# Editing an antibody against a bacterial PDZ domain

The binder covered a stretch of strand, the adjoining loop and parts of the nearby helices on a PDZ domain-containing protein from Acidobacteriota. This surface mixed hydrophobic side chains with charged ones.

Target sequence: MPSYADSSDGLKLDGVREGSPAEKAGLKAGDKVVKLAGRDVRNVYDYTQALSEMKAGQEYEVEVLRDGQRLTFKITPAVRK

Starting antibody variable domains: VH: QVQLVQSGAEVKKPGSSVKVSCKASGGPISDLRISWVRQAPGQGLEWMGWILAILGTDNYAQKFQGRVIITADESSNTAYMELNSLKSEDTAVYYCAKTMLVLDDIPRGLSFIGLSIWGQGTMVTVSS VL: DIVLTQTPLSLPVSLGDQASISCRSSQSVVDSEGINYLHWYLQKPGQSPKLLIYKASNRASGVPDRFSGSGSGTDFTLKISRVEAEDLGVYFCSQSLGDPSITFGAGTKLELK

Here is the predicted structure of the unmutated complex.
Amino acid sequence: MPSYADSSDGLKLDGVREGSPAEKAGLKAGDKVVKLAGRDVRNVYDYTQALSEMKAGQEYEVEVLRDGQRLTFKITPAVRK
Amino acid sequence: QVQLVQSGAEVKKPGSSVKVSCKASGGPISDLRISWVRQAPGQGLEWMGWILAILGTDNYAQKFQGRVIITADESSNTAYMELNSLKSEDTAVYYCAKTMLVLDDIPRGLSFIGLSIWGQGTMVTVSS
Amino acid sequence: DIVLTQTPLSLPVSLGDQASISCRSSQSVVDSEGINYLHWYLQKPGQSPKLLIYKASNRASGVPDRFSGSGSGTDFTLKISRVEAEDLGVYFCSQSLGDPSITFGAGTKLELK
């Protein structure tokens, strides 16, 4: 059972790049990523593992904790030219 | 909000070692990329190295390779910087600082960039 | 190591002046995506440095909009549109493109005439 304690259970973002797809999808500085592309995210290691399995052009869900609330956003990794 | 609190000032003799502590609150130290930066009196900033314990990675500036050891202790939520074979030119304020983590475009992912949160500094004086 | 050269090293001003500080890197600090890994810090007397600008032009949280950063590649500028007393101190540029290696400029002291 996942824990919602404010310890190492999530990856806190210090910023989100202005104009990025993540910002436009609703992600903000201070969000704590707890799930990405179906994988639980407890830290930067889990985040990098989830990211490595994602494909450009496919829609994925990201879940964050923001001010004690769990929010879900949809993101589509950009196709890089 | 993460805060970093450092150990107190130290006076050391040449040839000895110093170990400065940096205690984190507001989050686990192992999830943070912690840099150590020093500043000699009246001088600029000099990066010494960083640690990111959850990934098992660290790096040291070439100048300090072999003299500095940076560690993190998860049980005390504290990072340490140990500088050995001290000389008078090692007299400086030593800072720990958290690297800012910014979400860039996916698939690019995360960037570790500037030093967003700094400890208060620890004065280390090396004199005979 | 990437060397950062700041000019001027000392910048005397009157309150209300516009101020401009230059940072030149010995090699490009822009990545293949066009992102500039050049950052600016302010260290006020007796205090730790504080991040002002990251990635050339992004203001850190709580930094007033009178601070702006510009430039790309090897030439970067920090501008203060109207200097206030709390802006006095030493400004450092820093690069992190050579991550894991970080370097700093020598600093620019912004001080009253």
């Amino acid at each position: 059972m996942p824990s919602y304690a404010d310890s190492s259970d999530g990856l806190k973002l210090d910023g989100v790049r202005e104009g990025s797809p993540a910002e436009k999808a609703g992600l903000k500085a201070g969000d704590k990523v707890v799930k990405l592309a179906g994988r639980d995210v407890r830290n930067v290691y889990d985040y990098t593992q989830a990211l490595s399995e994602m494909k450009a052009g496919q829609e994925y869900e990201v879940e964050v904790l923001r001010d004690g609330q769990r929010l879900t956003f949809k993101i589509t990794p950009a196709v890089r030219k | 909000q993460v805060q970093l609190v450092q150990s107190g000032a130290e006076v050391k003799k040449p040839g000895s070692s110093v170990k400065v502590s940096c205690k984190a609150s507001g989050g686990p130290i192992s999830d943070l990329r912690i840099s150590w930066v020093r500043q000699a009196p009246g001088q600029g900033l000099e990066w010494m190295g960083w640690i990111l314990a959850i990934l098992g990675t660290d790096n040291y500036a070439q100048k300090f390779q072999g003299r500095v050891i940076i560690t993190a202790d998860e049980s005390s939520n504290t990072a340490y910087m140990e500088l050995n074979s001290l000389k008078s030119e090692d007299t400086a304020v030593y800072y720990c600082a958290k690297t800012m983590l910014v979400l860039d475009d996916i698939p690019r992912g995360l960037s570790f960039i500037g030093l967003s949160i700094w400890g208060q500094g620890t004065m280390v004086t090396v004199s005979s | 190591d990437i060397v950062l050269t700041q000019t001027p090293l000392s910048l005397p001003v009157s309150l209300g002046d516009q101020a401009s500080i230059s940072c030149r890197s010995s090699q490009s600090v822009v990545d293949s995506e066009g992102i500039n890994y050049l950052h600016w810090y302010l260290q006020k007397p007796g205090q730790s440095p504080k991040l002002l600008i990251y990635k050339a032009s992004n203001r850190a949280s709580g930094v007033p909009d009178r601070f702006s950063g510009s430039g790309s590649g090897t030439d970067f500028t920090l501008k203060i549109s109207r200097v206030e007393a709390e802006d006095l101190g030493v400004y450092f540029c820093s690069q992190s493109l050579g991550d894991p290696s970080i370097t700093f400029g020598a600093g620019t002291k912004l001080e009253l005439k």

All structures and binding changes here came from a computer model's assessment of each interface, and none was measured. Residues are numbered sequentially along each chain. Each variant was compared with the parent sequence, the best design up to that point.

## Heavy-chain phenylalanine in place of Thr99, arginine in place of Leu103 and lysine in place of Arg108

The binder bearing these edits was predicted to bind far worse than the parent sequence. Heavy-chain Leu103, in the CDR-H3 loop, had rested against target Leu13 and Ala22, while the other two residues only grazed the target. Burying a charge there was plausibly costly, but the variant could not be placed reliably, so its contacts were unknown.

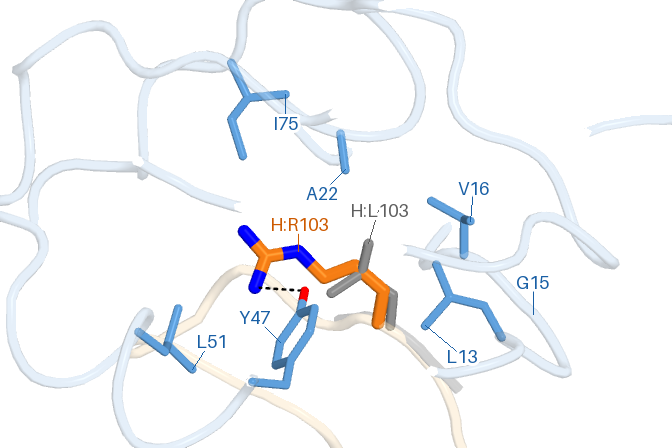
Arginine in place of heavy-chain Leu103 near target Leu13 and Ala22, with the old side chain gray, the new one orange and target residues blue. In every panel, a dashed line is a polar contact in that particular model; some don't hold up in repeat predictions, and the text doesn't count them.

## Heavy-chain arginine in place of Leu101 and glutamate in place of Asp104

This variant was predicted to preserve affinity and was not kept. Heavy-chain Arg101 retained the contact with target Leu11 and the backbone hydrogen bonds to Asp14 and Gly15, adding a bond to Lys12's backbone. Heavy-chain Glu104 still touched target Arg17 but lost the salt bridge. Gain and loss may have cancelled.

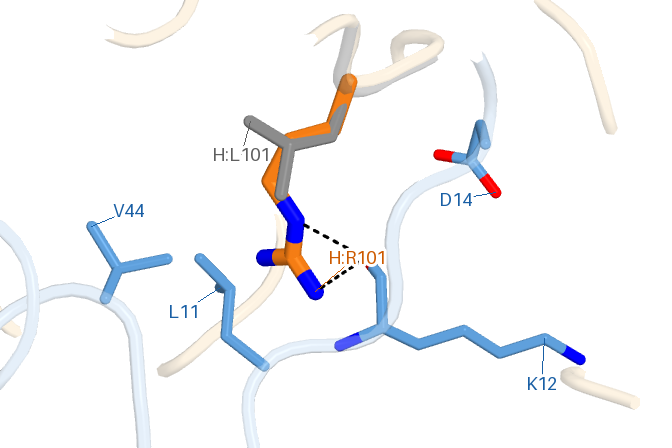
Arginine in place of heavy-chain Leu101, beside target Leu11, Lys12 and Asp14.

## Tyrosine in place of heavy-chain Leu103 and aspartate in place of light-chain Asn58

These edits left predicted binding about the same, and the parent sequence stayed. The tyrosine kept leucine's contacts and also reached target Leu27, Tyr47 and Ile75, so the pocket evidently had room for a ring. The aspartate brought negative charge near target Glu18, possibly offsetting any benefit.

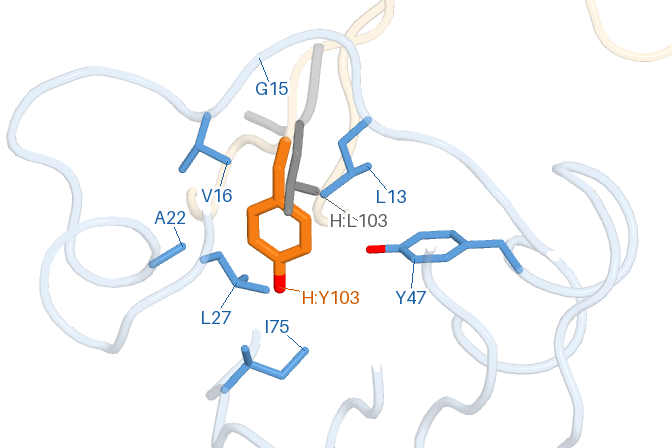
Tyrosine in place of heavy-chain Leu103, among target Leu13, Leu27, Tyr47 and Ile75.

## Heavy-chain valine in place of Leu55 and leucine in place of Asp105

The binder with this pair was expected to hold the target less well. Heavy-chain Leu55, in CDR-H2, had lain against target Val44 and Tyr45, and heavy-chain Asp105 had formed a salt bridge with target Arg17. No dependable structure emerged, but either valine's shorter reach or the lost charge could have hurt.

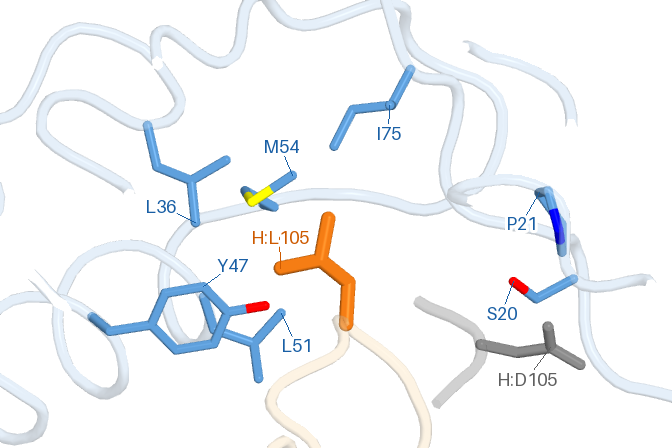
Leucine in place of heavy-chain Asp105, overlaid on the earlier design's pose with target Ser20, Pro21 and Tyr47.

## Heavy-chain glycine in place of Asp31, arginine in place of Leu103 and isoleucine in place of Leu110

A large drop in affinity was predicted, again without a trustworthy pose. Heavy-chain Asp31 had only skimmed the target, whereas heavy-chain Leu110 had nestled against target Leu11 and Tyr47. Arginine at heavy-chain 103 had now accompanied two large losses, making it a suspect, though it was never tested alone.

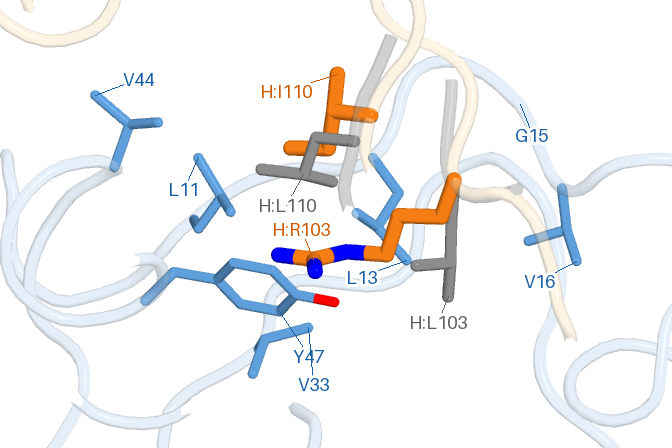
Arginine and isoleucine in place of heavy-chain Leu103 and Leu110, overlaid on the earlier design's pose near target Leu11, Leu13 and Tyr47.

## Heavy-chain phenylalanine in place of Val102 and leucine in place of Arg108

These edits made a better predicted binder, which became the parent sequence. The phenylalanine extended valine's contact with target Gly15 and Val16 to Asp14. Where arginine had merely brushed target Leu51, leucine met Ile75 and Pro77, and its backbone hydrogen-bonded to Tyr47. A nonpolar side chain probably suited that patch, though either edit could have supplied the gain.

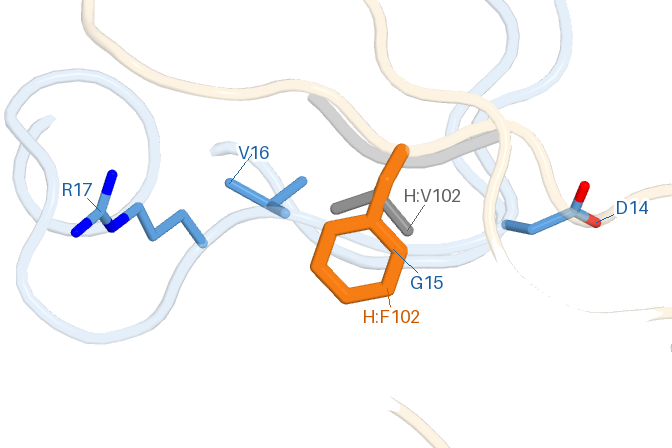
Phenylalanine in place of heavy-chain Val102, beside target Asp14, Gly15 and Val16.

## Heavy-chain valine in place of Leu103 and methionine in place of Leu110

The binder carrying these edits was predicted to bind more weakly. The valine exchanged target Val16 for Tyr47, and the methionine exchanged target Leu11 for Val44. Heavy-chain Leu108 also lost its bond to target Tyr47 and its contact with Ile75. Both edits were hydrophobic, which suggested that shape mattered too.

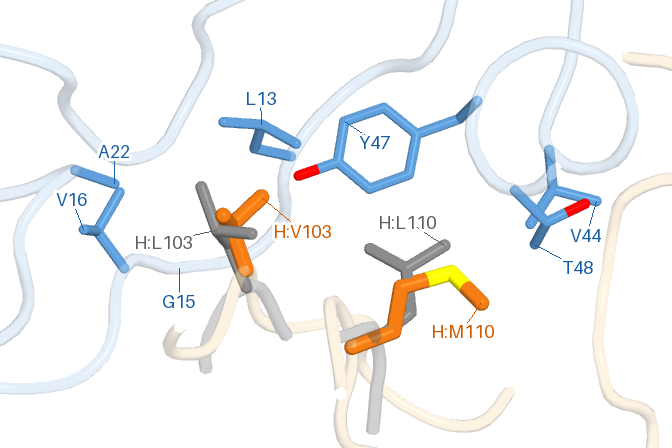
Valine and methionine in place of heavy-chain Leu103 and Leu110, near target Leu13, Val44 and Tyr47.

## Heavy-chain tyrosine in place of Asp104 and isoleucine in place of Leu110

This variant was computed to lower affinity. The tyrosine leaned on target Arg17, which the aspartate had scarcely reached in this parent sequence, but it removed a complementary charge. The isoleucine kept target Tyr47 and, like methionine, lost Leu11. Leucine's branching may have been better suited to spanning both.

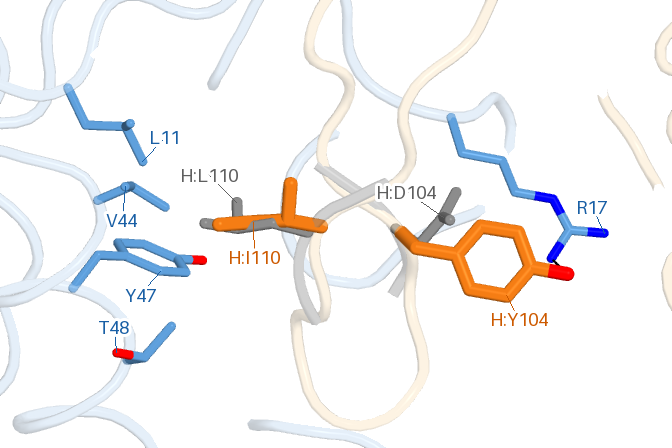
Isoleucine and tyrosine in place of heavy-chain Leu110 and Asp104, with target Leu11, Arg17 and Tyr47.

## Histidine in place of heavy-chain Leu103, phenylalanine in place of heavy-chain Leu108 and methionine in place of light-chain Ile35

Predicted binding was essentially unchanged, and the edits were dropped. The histidine lost target Val16 but hydrogen-bonded to Tyr47. The phenylalanine gave up target Tyr47 and Ile75, kept Pro77 and gained Met54. The methionine touched target Arg17 as isoleucine had. These looked like roughly even trades.

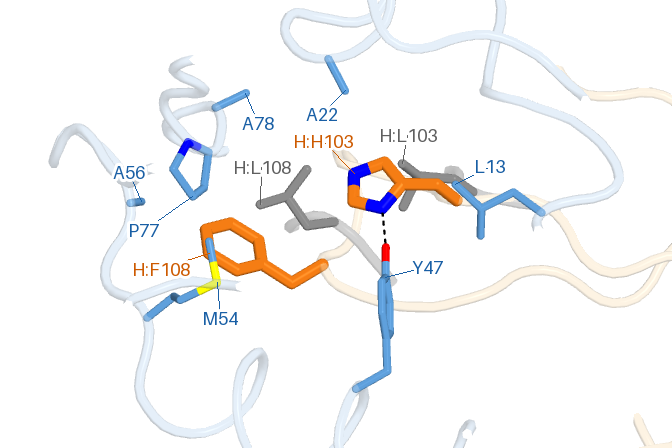
Histidine and phenylalanine in place of heavy-chain Leu103 and Leu108, near target Leu13, Tyr47, Met54 and Pro77.

## Heavy-chain glycine in place of Ser30 and serine in place of Ala53; light-chain aspartate in place of Ile35 and of Gly98

The binder bearing these edits was predicted to bind better, and all four were carried forward. Light-chain Asp35, in CDR-L1, turned a simple contact with target Arg17 into a salt bridge. The other three positions had no lasting target contact before or after. Charge pairing was therefore the likeliest explanation, although it was not isolated.

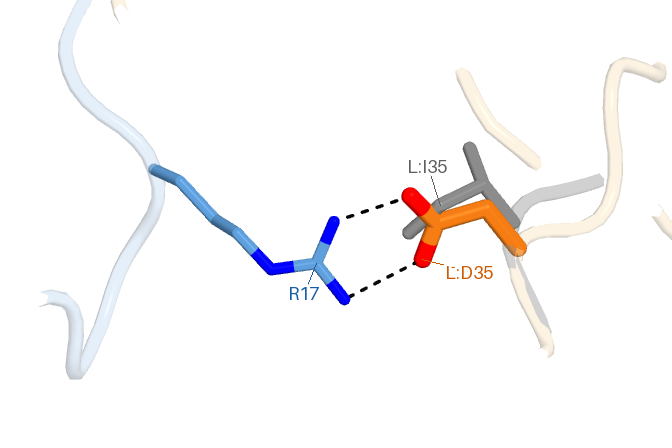
Aspartate in place of light-chain Ile35, beside target Arg17.

## Threonine in place of heavy-chain Ile54 and serine in place of light-chain Pro100

This variant was predicted to enhance affinity and became the parent sequence. The threonine touched target Asn43, Val44 and Tyr45 just as isoleucine had, and light-chain position 100 stayed off the target. Heavy-chain Asp31 gained contacts with target Leu11 and Val44, hinting at an indirect effect that the edited residues' own contacts did not explain.

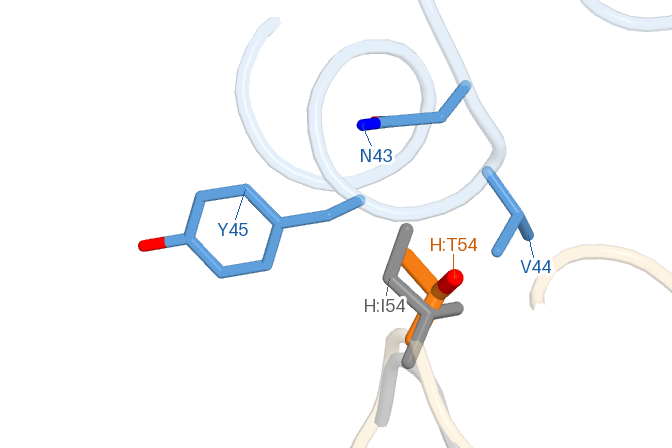
Threonine in place of heavy-chain Ile54, against target Asn43, Val44 and Tyr45.

## Heavy-chain threonine in place of Asp31, serine in place of Thr54, glutamine in place of Leu103 and isoleucine in place of Pro107

These edits left a poorer predicted binder. Heavy-chain Thr31 and Ser54 each kept only target Asn43, and aspartate's hydrogen bond to the target Val44 backbone disappeared. The glutamine lost target Val16 and put a polar amide into hydrophobic surroundings. The isoleucine reached target Arg80, apparently without compensating.

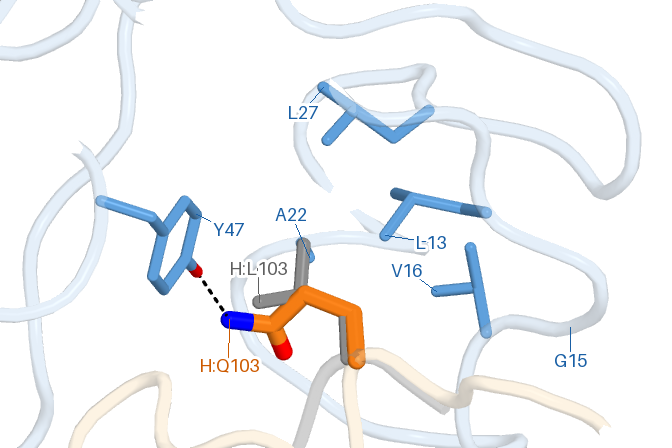
Glutamine in place of heavy-chain Leu103, near target Leu13, Val16 and Ala22.

## Heavy-chain tyrosine in place of Leu101, phenylalanine in place of Ile106 and arginine in place of Pro107

This binder was expected to bind far worse than the parent sequence. The tyrosine preserved leucine's contacts, the phenylalanine traded target Arg80 for Pro21, Ala78 and Lys81, and the arginine remained peripheral. Heavy-chain Asp31 lost its hold on target Leu11 and Val44. Removing proline may also have loosened CDR-H3, but the contacts did not clearly explain so large a drop.

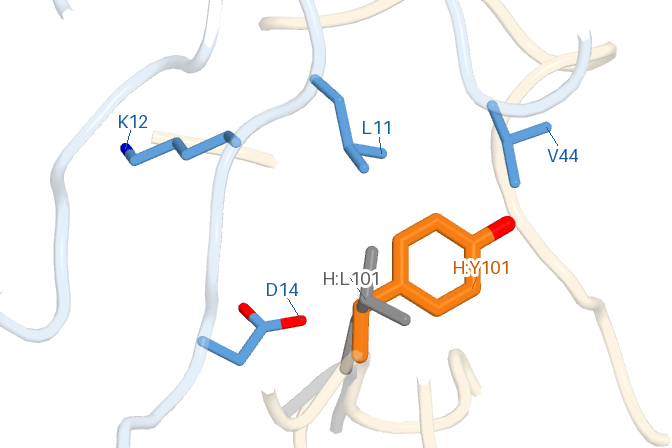
Tyrosine in place of heavy-chain Leu101, beside target Leu11, Asp14 and Val44.

## Heavy-chain tryptophan in place of Phe102 and phenylalanine in place of Leu108

The model predicted lower affinity for this variant. The tryptophan added target Arg17 to its contacts, and the phenylalanine added target Ala22, Tyr47 and Leu51 while losing Pro77. Broader contact thus did not explain the result. Crowding was possible, although phenylalanine at heavy-chain 108 had been tolerated with different companions.

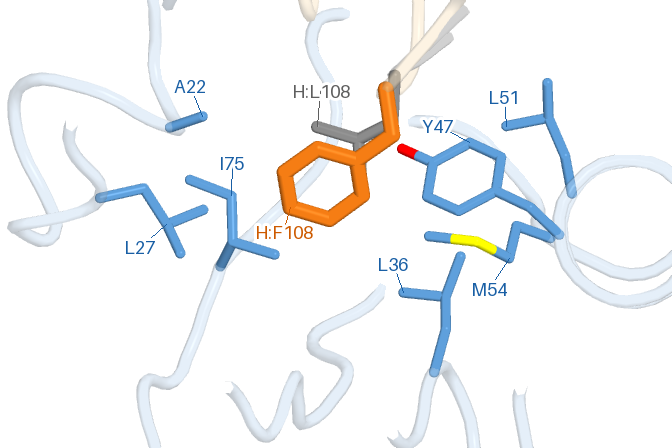
Phenylalanine in place of heavy-chain Leu108, among target Ala22, Tyr47, Leu51 and Met54.

## Heavy-chain leucine in place of Asp31 and asparagine in place of Pro107

This pair weakened predicted binding. The leucine kept target Asn43 but lost Leu11 and Val44, and its side chain could not hydrogen-bond to Val44's backbone. Heavy-chain Thr54 and Leu55 also lost contacts on that helix, while the asparagine only grazed the target. The aspartate may have anchored this edge of the interface.

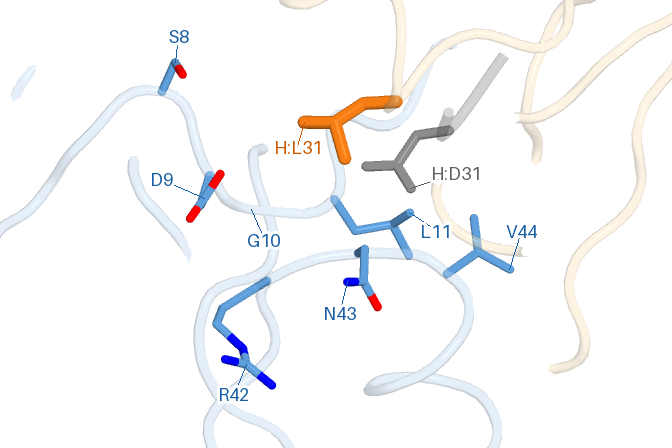
Leucine in place of heavy-chain Asp31, near target Leu11, Asn43 and Val44.

## Alanine in place of heavy-chain Thr99; light-chain tryptophan in place of Tyr37 and tyrosine in place of Ala60

The binder with these edits was predicted to bind better, and they were kept. The alanine, like threonine, hardly reached target Asp14, and neither light-chain position made steady contact before or after. Heavy-chain Phe102 regained contact with target Asp14, so any benefit was probably indirect.

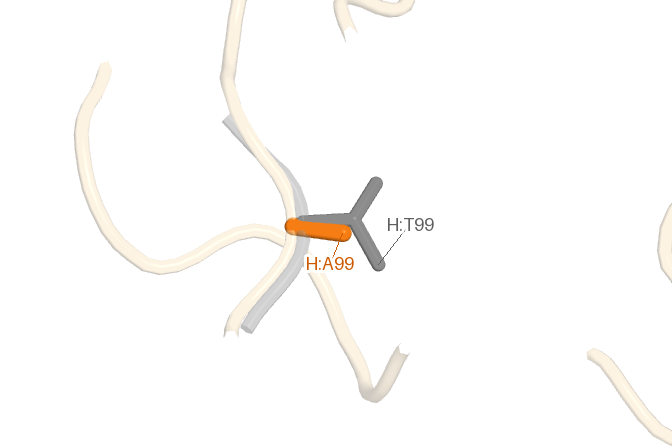
Alanine in place of heavy-chain Thr99, with no target residue close enough to be drawn.

## The resulting design

That last variant was the best overall, with a confidently modelled interface and far better predicted binding than the starting antibody.

Final sequence: VH: QVQLVQSGAEVKKPGSSVKVSCKASGGPIGDLRISWVRQAPGQGLEWMGWILSTLGTDNYAQKFQGRVIITADESSNTAYMELNSLKSEDTAVYYCAKAMLFLDDIPLGLSFIGLSIWGQGTMVTVSS VL: DIVLTQTPLSLPVSLGDQASISCRSSQSVVDSEGDNWLHWYLQKPGQSPKLLIYKASNRYSGVPDRFSGSGSGTDFTLKISRVEAEDLGVYFCSQSLDDSSITFGAGTKLELK

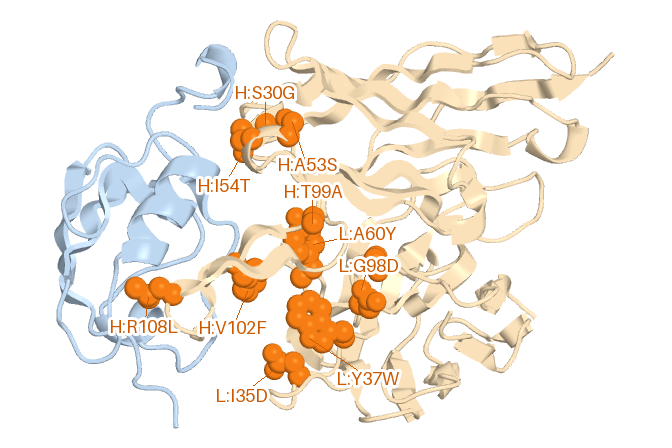
The final complex, with the target pale blue, the binder pale orange and side chains changed from the start as orange spheres.

## What this target wanted from a binder

The predictions favored a CDR-H3 whose backbone, at heavy-chain 101 and 103, hydrogen-bonded along target Asp14, Gly15 and Arg17. Around it they favored hydrophobic side chains: heavy-chain Phe102 over target Gly15 and Val16, Leu103 against target Leu13 and Ala22, Leu108 against target Ile75 and Pro77, and Leu110 between target Leu11 and Tyr47. Tyrosine and histidine appeared tolerable at heavy-chain 103.

They also favored complementary charges, with heavy-chain Asp104, Asp105 and light-chain Asp35 around target Arg17, and heavy-chain Lys98 opposite target Asp14. At target Val44, the preferred arrangement was a hydrogen bond from heavy-chain Asp31, with Thr54 and Leu55 alongside.

The edits to avoid, by these predictions, were arginine, valine or glutamine at heavy-chain 103, and replacements of heavy-chain Asp31, Pro107 or Leu110. Each was tested only alongside other edits, so these warnings remained inferences.